Q: What surface does the binder cover on this target, a bacterial nuclear transport factor 2 family protein?

Target sequence: MNDNEMSNLITSYIEAYNDFDVEGMLRLLHEKVVFRNISNGVVDTETKGIEEFRMLAEQSAKLFAQRRQTIKEMTIDGDRAEIEIDYVGTPAIDLPNGLKAGETIRLGGKSIFYVKNGKIIVLEDHS

Starting minibinder sequence: MSEEEKAIEMFEGILEVFEEEVGKNFKDKKFLMKMLSNLFRLLFLIMFMNRRVKDEKLKKRLKELRERVMRLKDKVSEQIEELEKKQ

Predicted starting complex, target first:
């Protein structure tokens, strides 16, 4: 993929996420997609394949009344892209870490995308 | 007891119930698929909480909880695959 195609793919994924469009997200993923959430160098959540990703994405979407990722910077190198993002979200229910429904959450982070055959095959969220 | 500690205790209790239910329903594919969805919900909540916890004892406890949830998730996923092969 050229850089414009890579940028469009990643932007489309983030737009689907922001729209709570889980099926839109899934259409951009390779069937063998691997998702990892990495915190302080430790993989703390991993999904293997599109069906596990669907289950995680559906659950996360149900927990938020509002969510938005804003791309702050994007760096593309071949089939790898890295974005710096700001997360803003509002839980739909009281969360167990003391956050209340309707309370605004703001986080910074980095996401790394690997692409194969025009589809996202590895997605890593780093914090 | 902090709100974070109360939440971790609650999740530990939920996981114990999930572990028991998986054992009782190990040959019920529909149950296991629903359980897999519930386990991913729990993993998402743990992931979110892990970004906020600062107390080192609670961090260790949360890491241990996450590892137990991941092990049960893998066990359930593997069993679903096994049940699909035998149908």
């Amino acid at each position: 993929m050229n850089d414009n195609e890579m940028s469009n793919l990643i932007t489309s994924y983030i737009e689907a996420y922001n729209d709570f469009d889980v099926e839109g997200m899934l259409r951009l993923l390779h069937e063998k997609v691997v998702f990892r959430n990495i915190s302080n160098g430790v993989v703390d959540t991993e999904t293997k394949g599109i069906e596990e990703f669907r289950m995680l994405a559906e659950q996360s979407a149900k927990l938020f009344a509002q969510r938005r990722q804003t791309i702050k910077e994007m760096t593309i190198d071949g089939d790898r892209a890295e974005i710096e993002i700001d997360y803003v979200g509002t839980p739909a229910i009281d969360l167990p870490n003391g956050l209340k429904a309707g309370e605004t959450i703001r986080l910074g982070g980095k996401s790394i995308f690997y692409v194969k055959n025009g589809k996202i095959i590895v997605l890593e969220d780093h914090s | 007891m902090s709100e974070e500690e109360k939440a971790i205790e609650m999740f530990e209790g939920i996981l114990e119930v999930f572990e028991e239910e998986v054992g009782k329903n190990f040959k019920d594919k529909k149950f296991l698929m629903k359980m897999l969805s519930n386990l991913f919900r729990l993993l998402f909540l743990i992931m979110f909480m892990n970004r906020r916890v600062k107390d080192e004892k609670l961090k260790k406890r949360l890491k241990e909880l996450r590892e137990r949830v991941m092990r049960l998730k893998d066990k359930v996923s593997e069993q679903i695959e096994e049940l699909e092969k035998k149908q």

A: It covers a helical face of the target, including E52, M55, L56, Q59, S60 and L63, with neighbouring strands and the loop residues F64, L95, P96 and N97. The binder's second helix supplies most contacts. All structures and binding effects here are computed, not measured.

Q: What do the binder mutations F44Y, R52S and R68K do together?

A: F44 rests against the target's L56, S60, L63 and F64, R52 grazes its N97, and R68 has no lasting contact. The mutant is predicted to bind far more tightly and becomes the incumbent, the best design so far. Y44 keeps the ring's contacts and adds a hydrogen bond to the target's S60, while S52 and K68 change little. That bond may help, but no mutation is isolated.

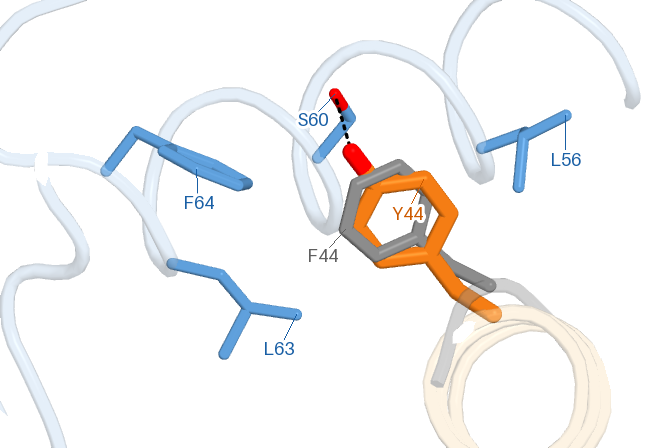
F44Y beside the target's L56, S60, L63 and F64, with the old side chain gray, the new one orange and target residues blue. Throughout, dashed lines are the polar contacts of just the one model drawn; the discussion ignores those that don't recur across predictions.

Q: What about N38E on that incumbent?

A: N38, in the second helix, has no steady partner on the target. Predicted binding is stronger, so E38 is carried forward. It only brushes the target's Q59, too little to explain the gain.

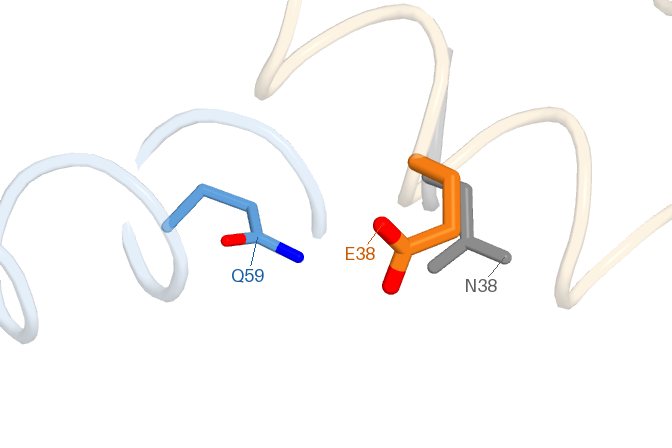
N38E near the target's Q59.

Q: And F40M, Y44F and S52L?

A: F40 lies against the target's T47, E52, M55 and L56, Y44 hydrogen-bonds to its S60, and S52 skims its N97. The predicted effect is strongly negative. M40 keeps the same neighbours and L52 stays peripheral, but F44 cannot make the hydrogen bond, and binder L45 and M49 lose the target's P96. A flexible methionine may fill the site less well than a ring.

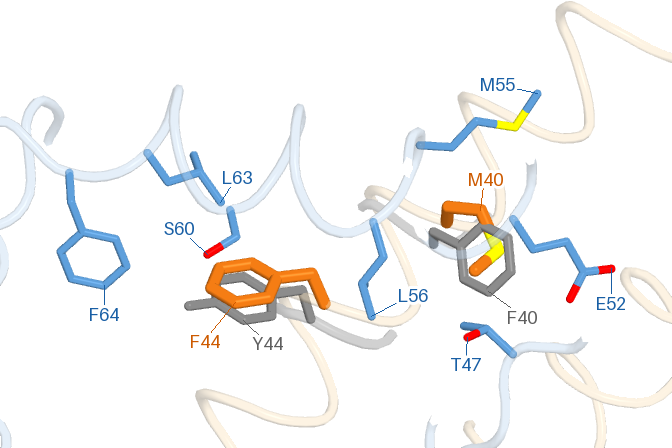
F40M and Y44F with the target's T47, E52, M55, L56, S60, L63 and F64.

Q: How do F11W and S37T fare?

A: F11, in the first helix, meets the target's P96, while S37 touches its M55 and hydrogen-bonds to its Q59. This mutant is predicted to bind much more weakly. W11 still reaches the proline, but T37 loses the hydrogen bond. Threonine's branch may fit poorly here, though the larger tryptophan could also contribute.

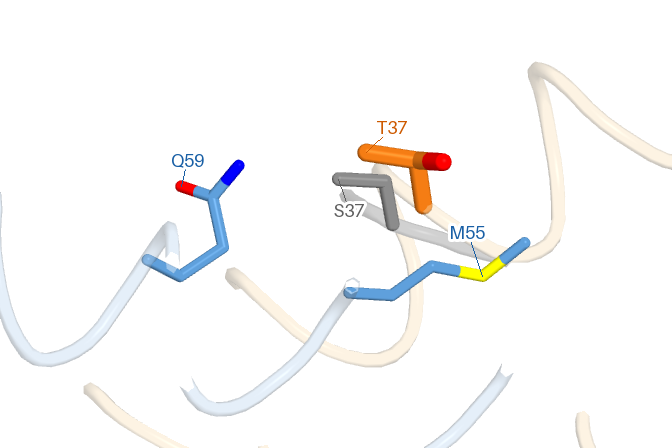
S37T beside the target's M55 and Q59.

Q: What happens with K27N and F48M?

A: K27 sits in a binder loop without steady target contact, and F48 touches the target's F64 and L95. The pair is predicted to diminish binding. N27 stays uninvolved, while M48 keeps F64, loses L95 and makes a backbone hydrogen bond to the target's N97. Losing that leucine contact may be the cost.

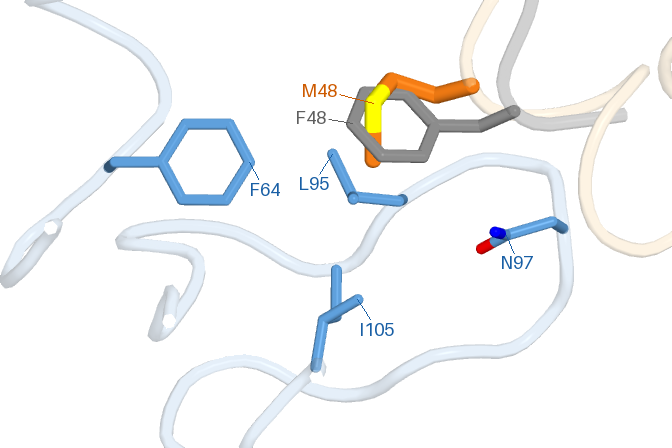
F48M among the target's F64, L95, N97 and I105.

Q: What of M33S, S37K and R51L?

A: M33 and S37 both touch the target's M55, S37 bonds to its Q59, and R51 contacts its L107 and hydrogen-bonds to its S127. Predicted binding is weaker. S33 scarcely reaches the methionine, and K37 and L51 keep nonpolar contacts but lose their hydrogen bonds. Any of these losses could matter.

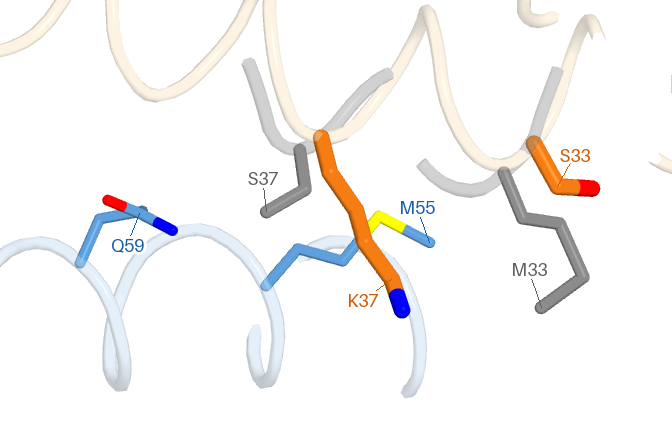
S37K and M33S beside the target's M55 and Q59.

Q: Suppose the mutations are M49S and K73H?

A: M49 leans on the target's P96, and K73, in the third helix, hydrogen-bonds to the backbone of its E46. The mutant is predicted to bind far more weakly. No reliable arrangement of the complex emerges, so new contacts are unknown. Both replacements are shorter and may fall short of their partners.

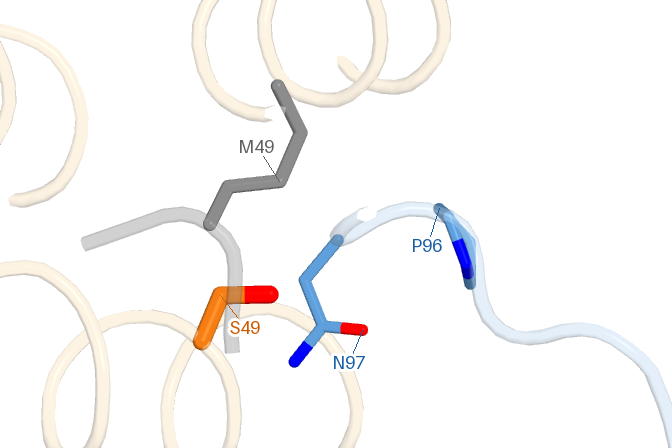
M49S near the target's P96 and N97.

Q: And M49Q alone?

A: Here only the methionine against the target's P96 changes. The predicted effect is negative. Q49 leaves the proline for the target's N97, hydrogen-bonding to its backbone. That bond apparently does not repay the lost nonpolar contact, a reading that also fits the serine mutant.

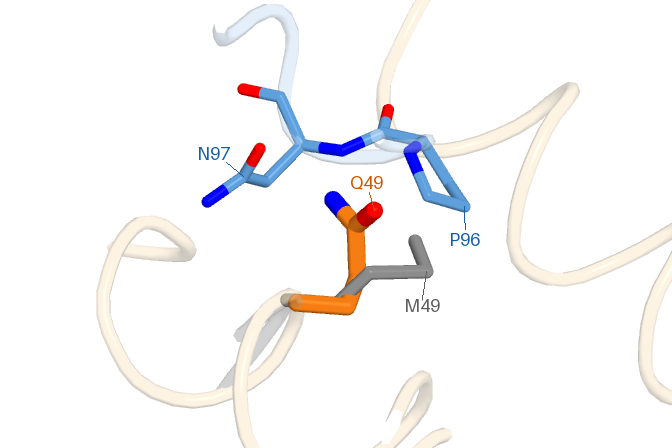
M49Q near the target's P96 and N97.

Q: What do R41G and F48L do?

A: R41 lies along the target's Q59, and F48 contacts its F64 and L95. Together they are predicted to boost binding, and both join the incumbent. G41 hardly touches the glutamine, while L48 keeps only L95, the partner M48 loses. Leucine may suit that nonpolar spot, or removing arginine may ease crowding; the two effects cannot be separated.

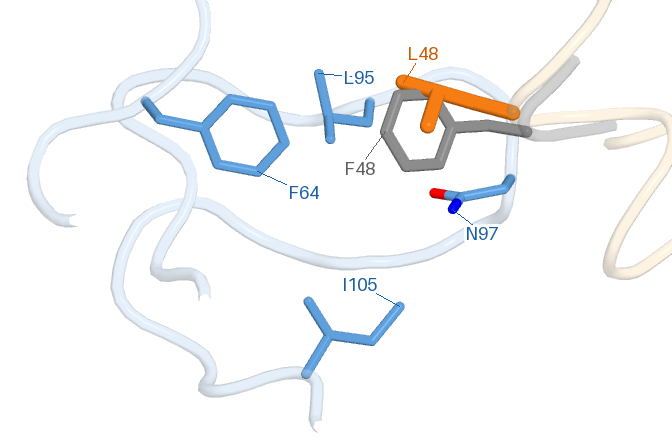
F48L among the target's F64, L95, N97 and I105.

Q: How about G13K, Y44F and R71D?

A: G13 and R71 have no steady target contacts. Y44 sits against the target's L56, S60, L63 and F64, without the hydrogen bond in this incumbent. Predicted binding is essentially unchanged, and the incumbent stays. F44 keeps those neighbours, and K13 and D71 remain uninvolved. The hydroxyl therefore looks dispensable here, which cautions against crediting it for the earlier gain.

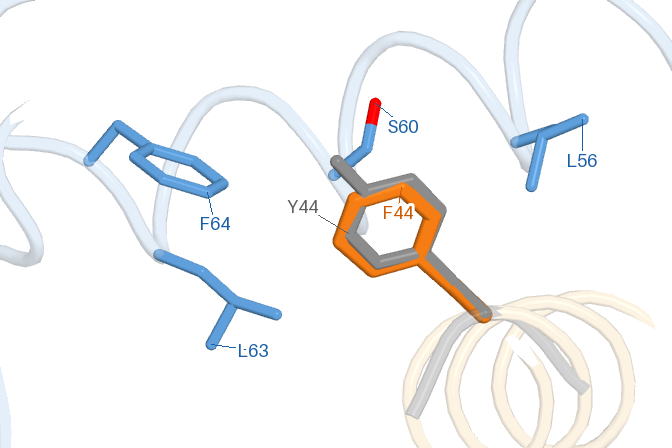
Y44F with the target's L56, S60, L63 and F64.

Q: What if Y44F comes with F40Y?

A: F40 contacts the target's T47, E52, M55 and L56, and Y44 shares that leucine. This mutant is predicted to bind more weakly. Y40 adds hydrogen bonds to the target's E52 and E46 backbone, while F44 loses L56. Since Y44F appears tolerated in the previous mutant, Y40 is the likelier cause, perhaps because its hydroxyl shifts the ring or is costly to bury.

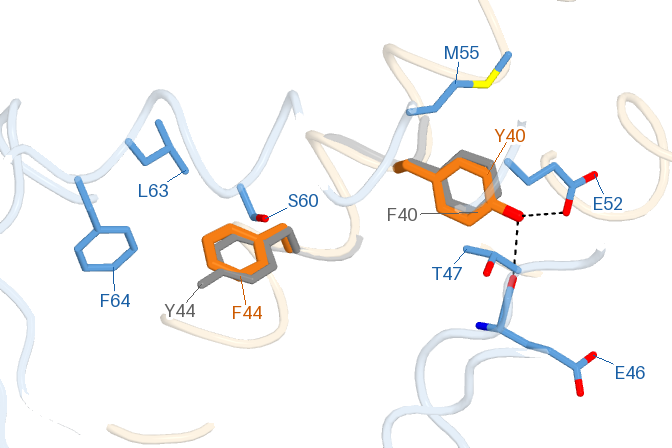
F40Y and Y44F with the target's E46, T47, E52, M55, S60, L63 and F64.

Q: And F40H, N50W and M70L?

A: F40 occupies its site by the target's M55 and L56, N50 has no steady partner, and M70 grazes the target's V43, D44 and T45. The predicted effect is heavily negative. The complex cannot be placed with confidence. Histidine may be too polar to replace phenylalanine, but the other mutations could share the blame.

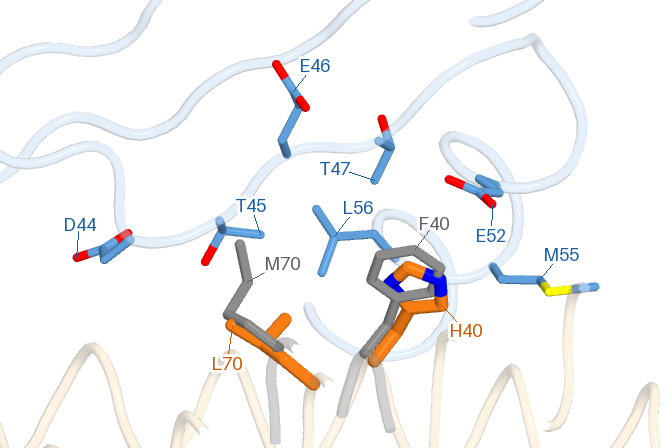
F40H and M70L near the target's D44, T45, E46, T47, E52, M55 and L56.

Q: What comes of F11Y, L36N and F40L?

A: F11 touches the target's P96, L36 its E52 and M55, and F40 those same residues plus T47 and L56. Predicted binding is much weaker. Y11 keeps the proline, N36 trades nonpolar contact for a hydrogen bond to the target's E52, and L40 loses T47 and L56. Binder S37, K73 and S77 also lose hydrogen bonds, suggesting that a poorly filled centre unsettles its surroundings.

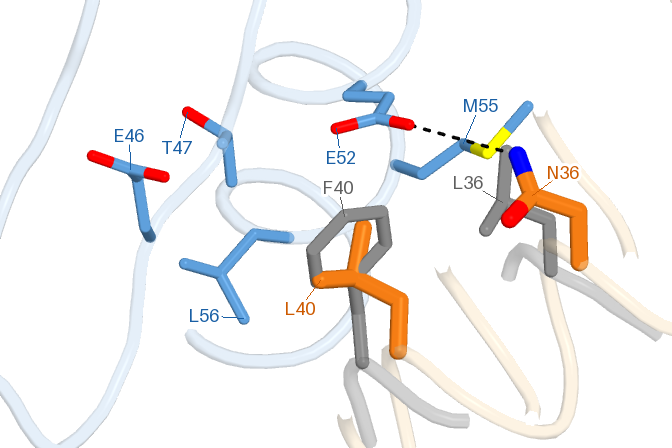
F40L and L36N with the target's E46, T47, E52, M55 and L56.

Q: How do M33V and M47R compare with the incumbent?

A: M33 just reaches the target's M55, and M47 brushes its N37 and D44. The mutant is predicted to bind more weakly. V33 remains marginal and R47 settles against the target's N37, while binder K73 loses its bond to the target's E46 backbone. A small shift of the binder may be responsible.

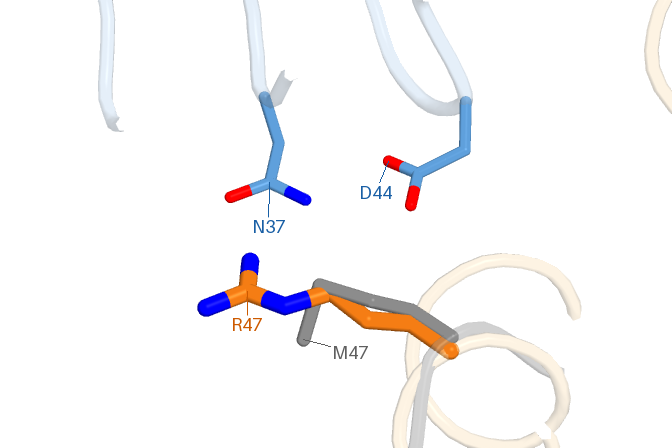
M47R near the target's N37 and D44.

Q: What about F40Q and R66H?

A: F40 spans the target's T47, E52, M55 and L56, and R66 lies against its D44. These mutations are predicted to diminish binding sharply. The modelled placement is too uncertain to give contacts. Glutamine lacks the nonpolar ring and histidine lacks arginine's reach, so either could hurt.

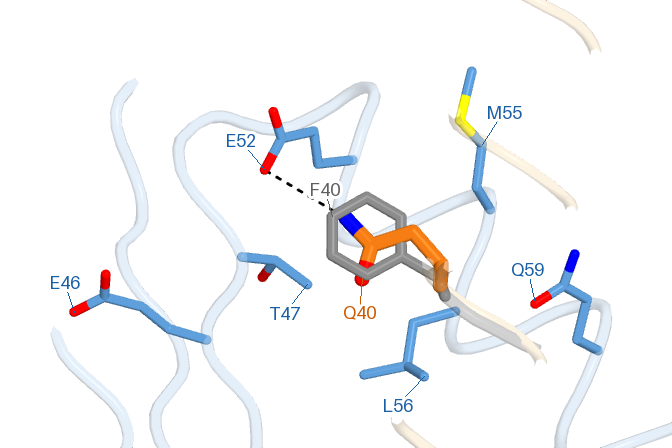
F40Q near the target's E46, T47, E52, M55, L56 and Q59.

Q: And S37L with M70L?

A: S37 touches the target's M55 and bonds to its Q59 through both side chain and backbone; M70 skims the strand around the target's D44. Predicted binding is far weaker. L37 keeps M55 and the backbone bond but loses the side-chain bond, and L70 loses contact. As with threonine and lysine, a larger residue may be unable to reproduce serine's close polar fit.

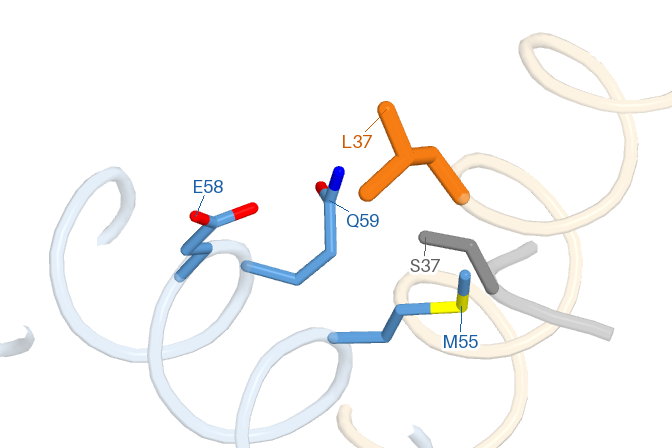
S37L beside the target's M55, E58 and Q59.

Q: What does M33K do alone?

A: M33 makes only glancing contact with the target's M55. The predicted effect is about neutral, so the mutation is not kept. K33 forms a salt bridge with the target's E51, but at the interface's edge, water probably competes well for both charges.

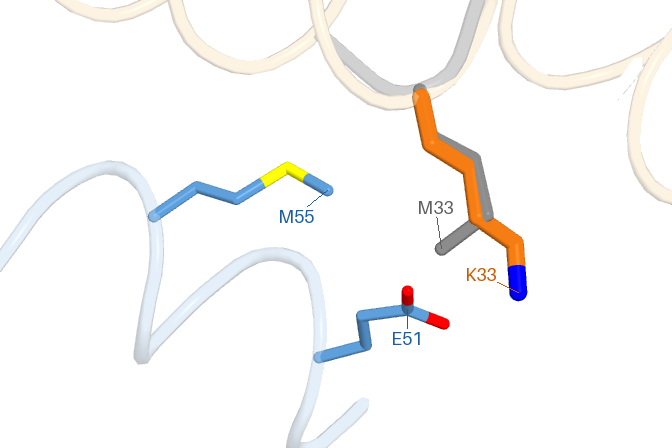
M33K near the target's E51 and M55.

Q: What about M35L and V69A?

A: Neither M35, in the second helix, nor V69, in the third, contacts the target steadily. The mutant is predicted to bind more tightly and becomes the incumbent. The new residues stay out of contact too, although binder M47 now rests against the target's D44. The helices may settle differently, but the contacts offer no clear explanation.

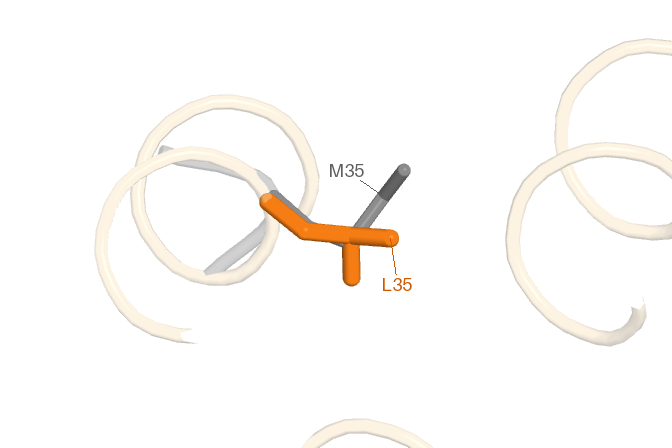
M35L, with no target residue close enough to draw.

Q: Which design is best overall?

A: It is this incumbent, carrying M35L, N38E, R41G, F44Y, F48L, R52S, R68K and V69A. Its interface is confidently modelled, and its predicted binding is far stronger than the starting design's.

Final sequence: MSEEEKAIEMFEGILEVFEEEVGKNFKDKKFLMKLLSELFGLLYLIMLMNRSVKDEKLKKRLKELREKAMRLKDKVSEQIEELEKKQ

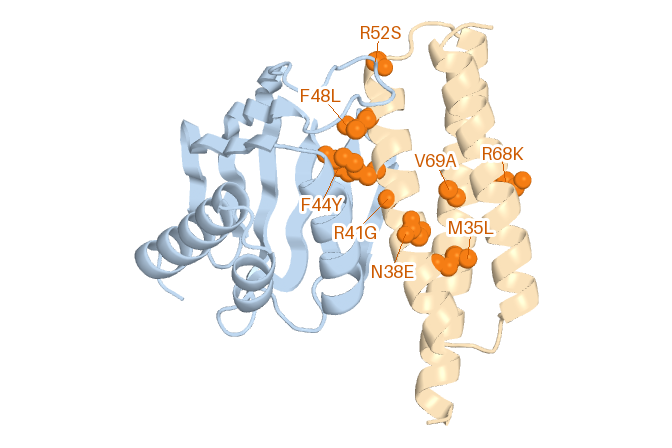
The whole final complex, with the target pale blue, the binder pale orange and side chains that differ from the start as orange spheres.

Q: What does this target want from a binder?

A: The predictions favor a nonpolar centre: phenylalanine at binder position 40 against the target's T47, E52, M55 and L56, leucine beside it at 36, and tyrosine or phenylalanine at 44 against the target's L56, S60, L63 and F64. They favor leucine at 48 for the target's L95, and nonpolar F11, L45 and M49 around its P96. The favored polar contacts are a small serine at 37 for the target's Q59, with R66, K73 and S77 meeting its D44, E46 backbone and E52. Glutamate at 38 helps for unclear reasons.

They argue against replacing F40, enlarging S37 or making position 49 polar, though most of that evidence comes from combined mutations. An added hydrogen bond or salt bridge does not by itself strengthen predicted binding, especially when it costs nonpolar contact.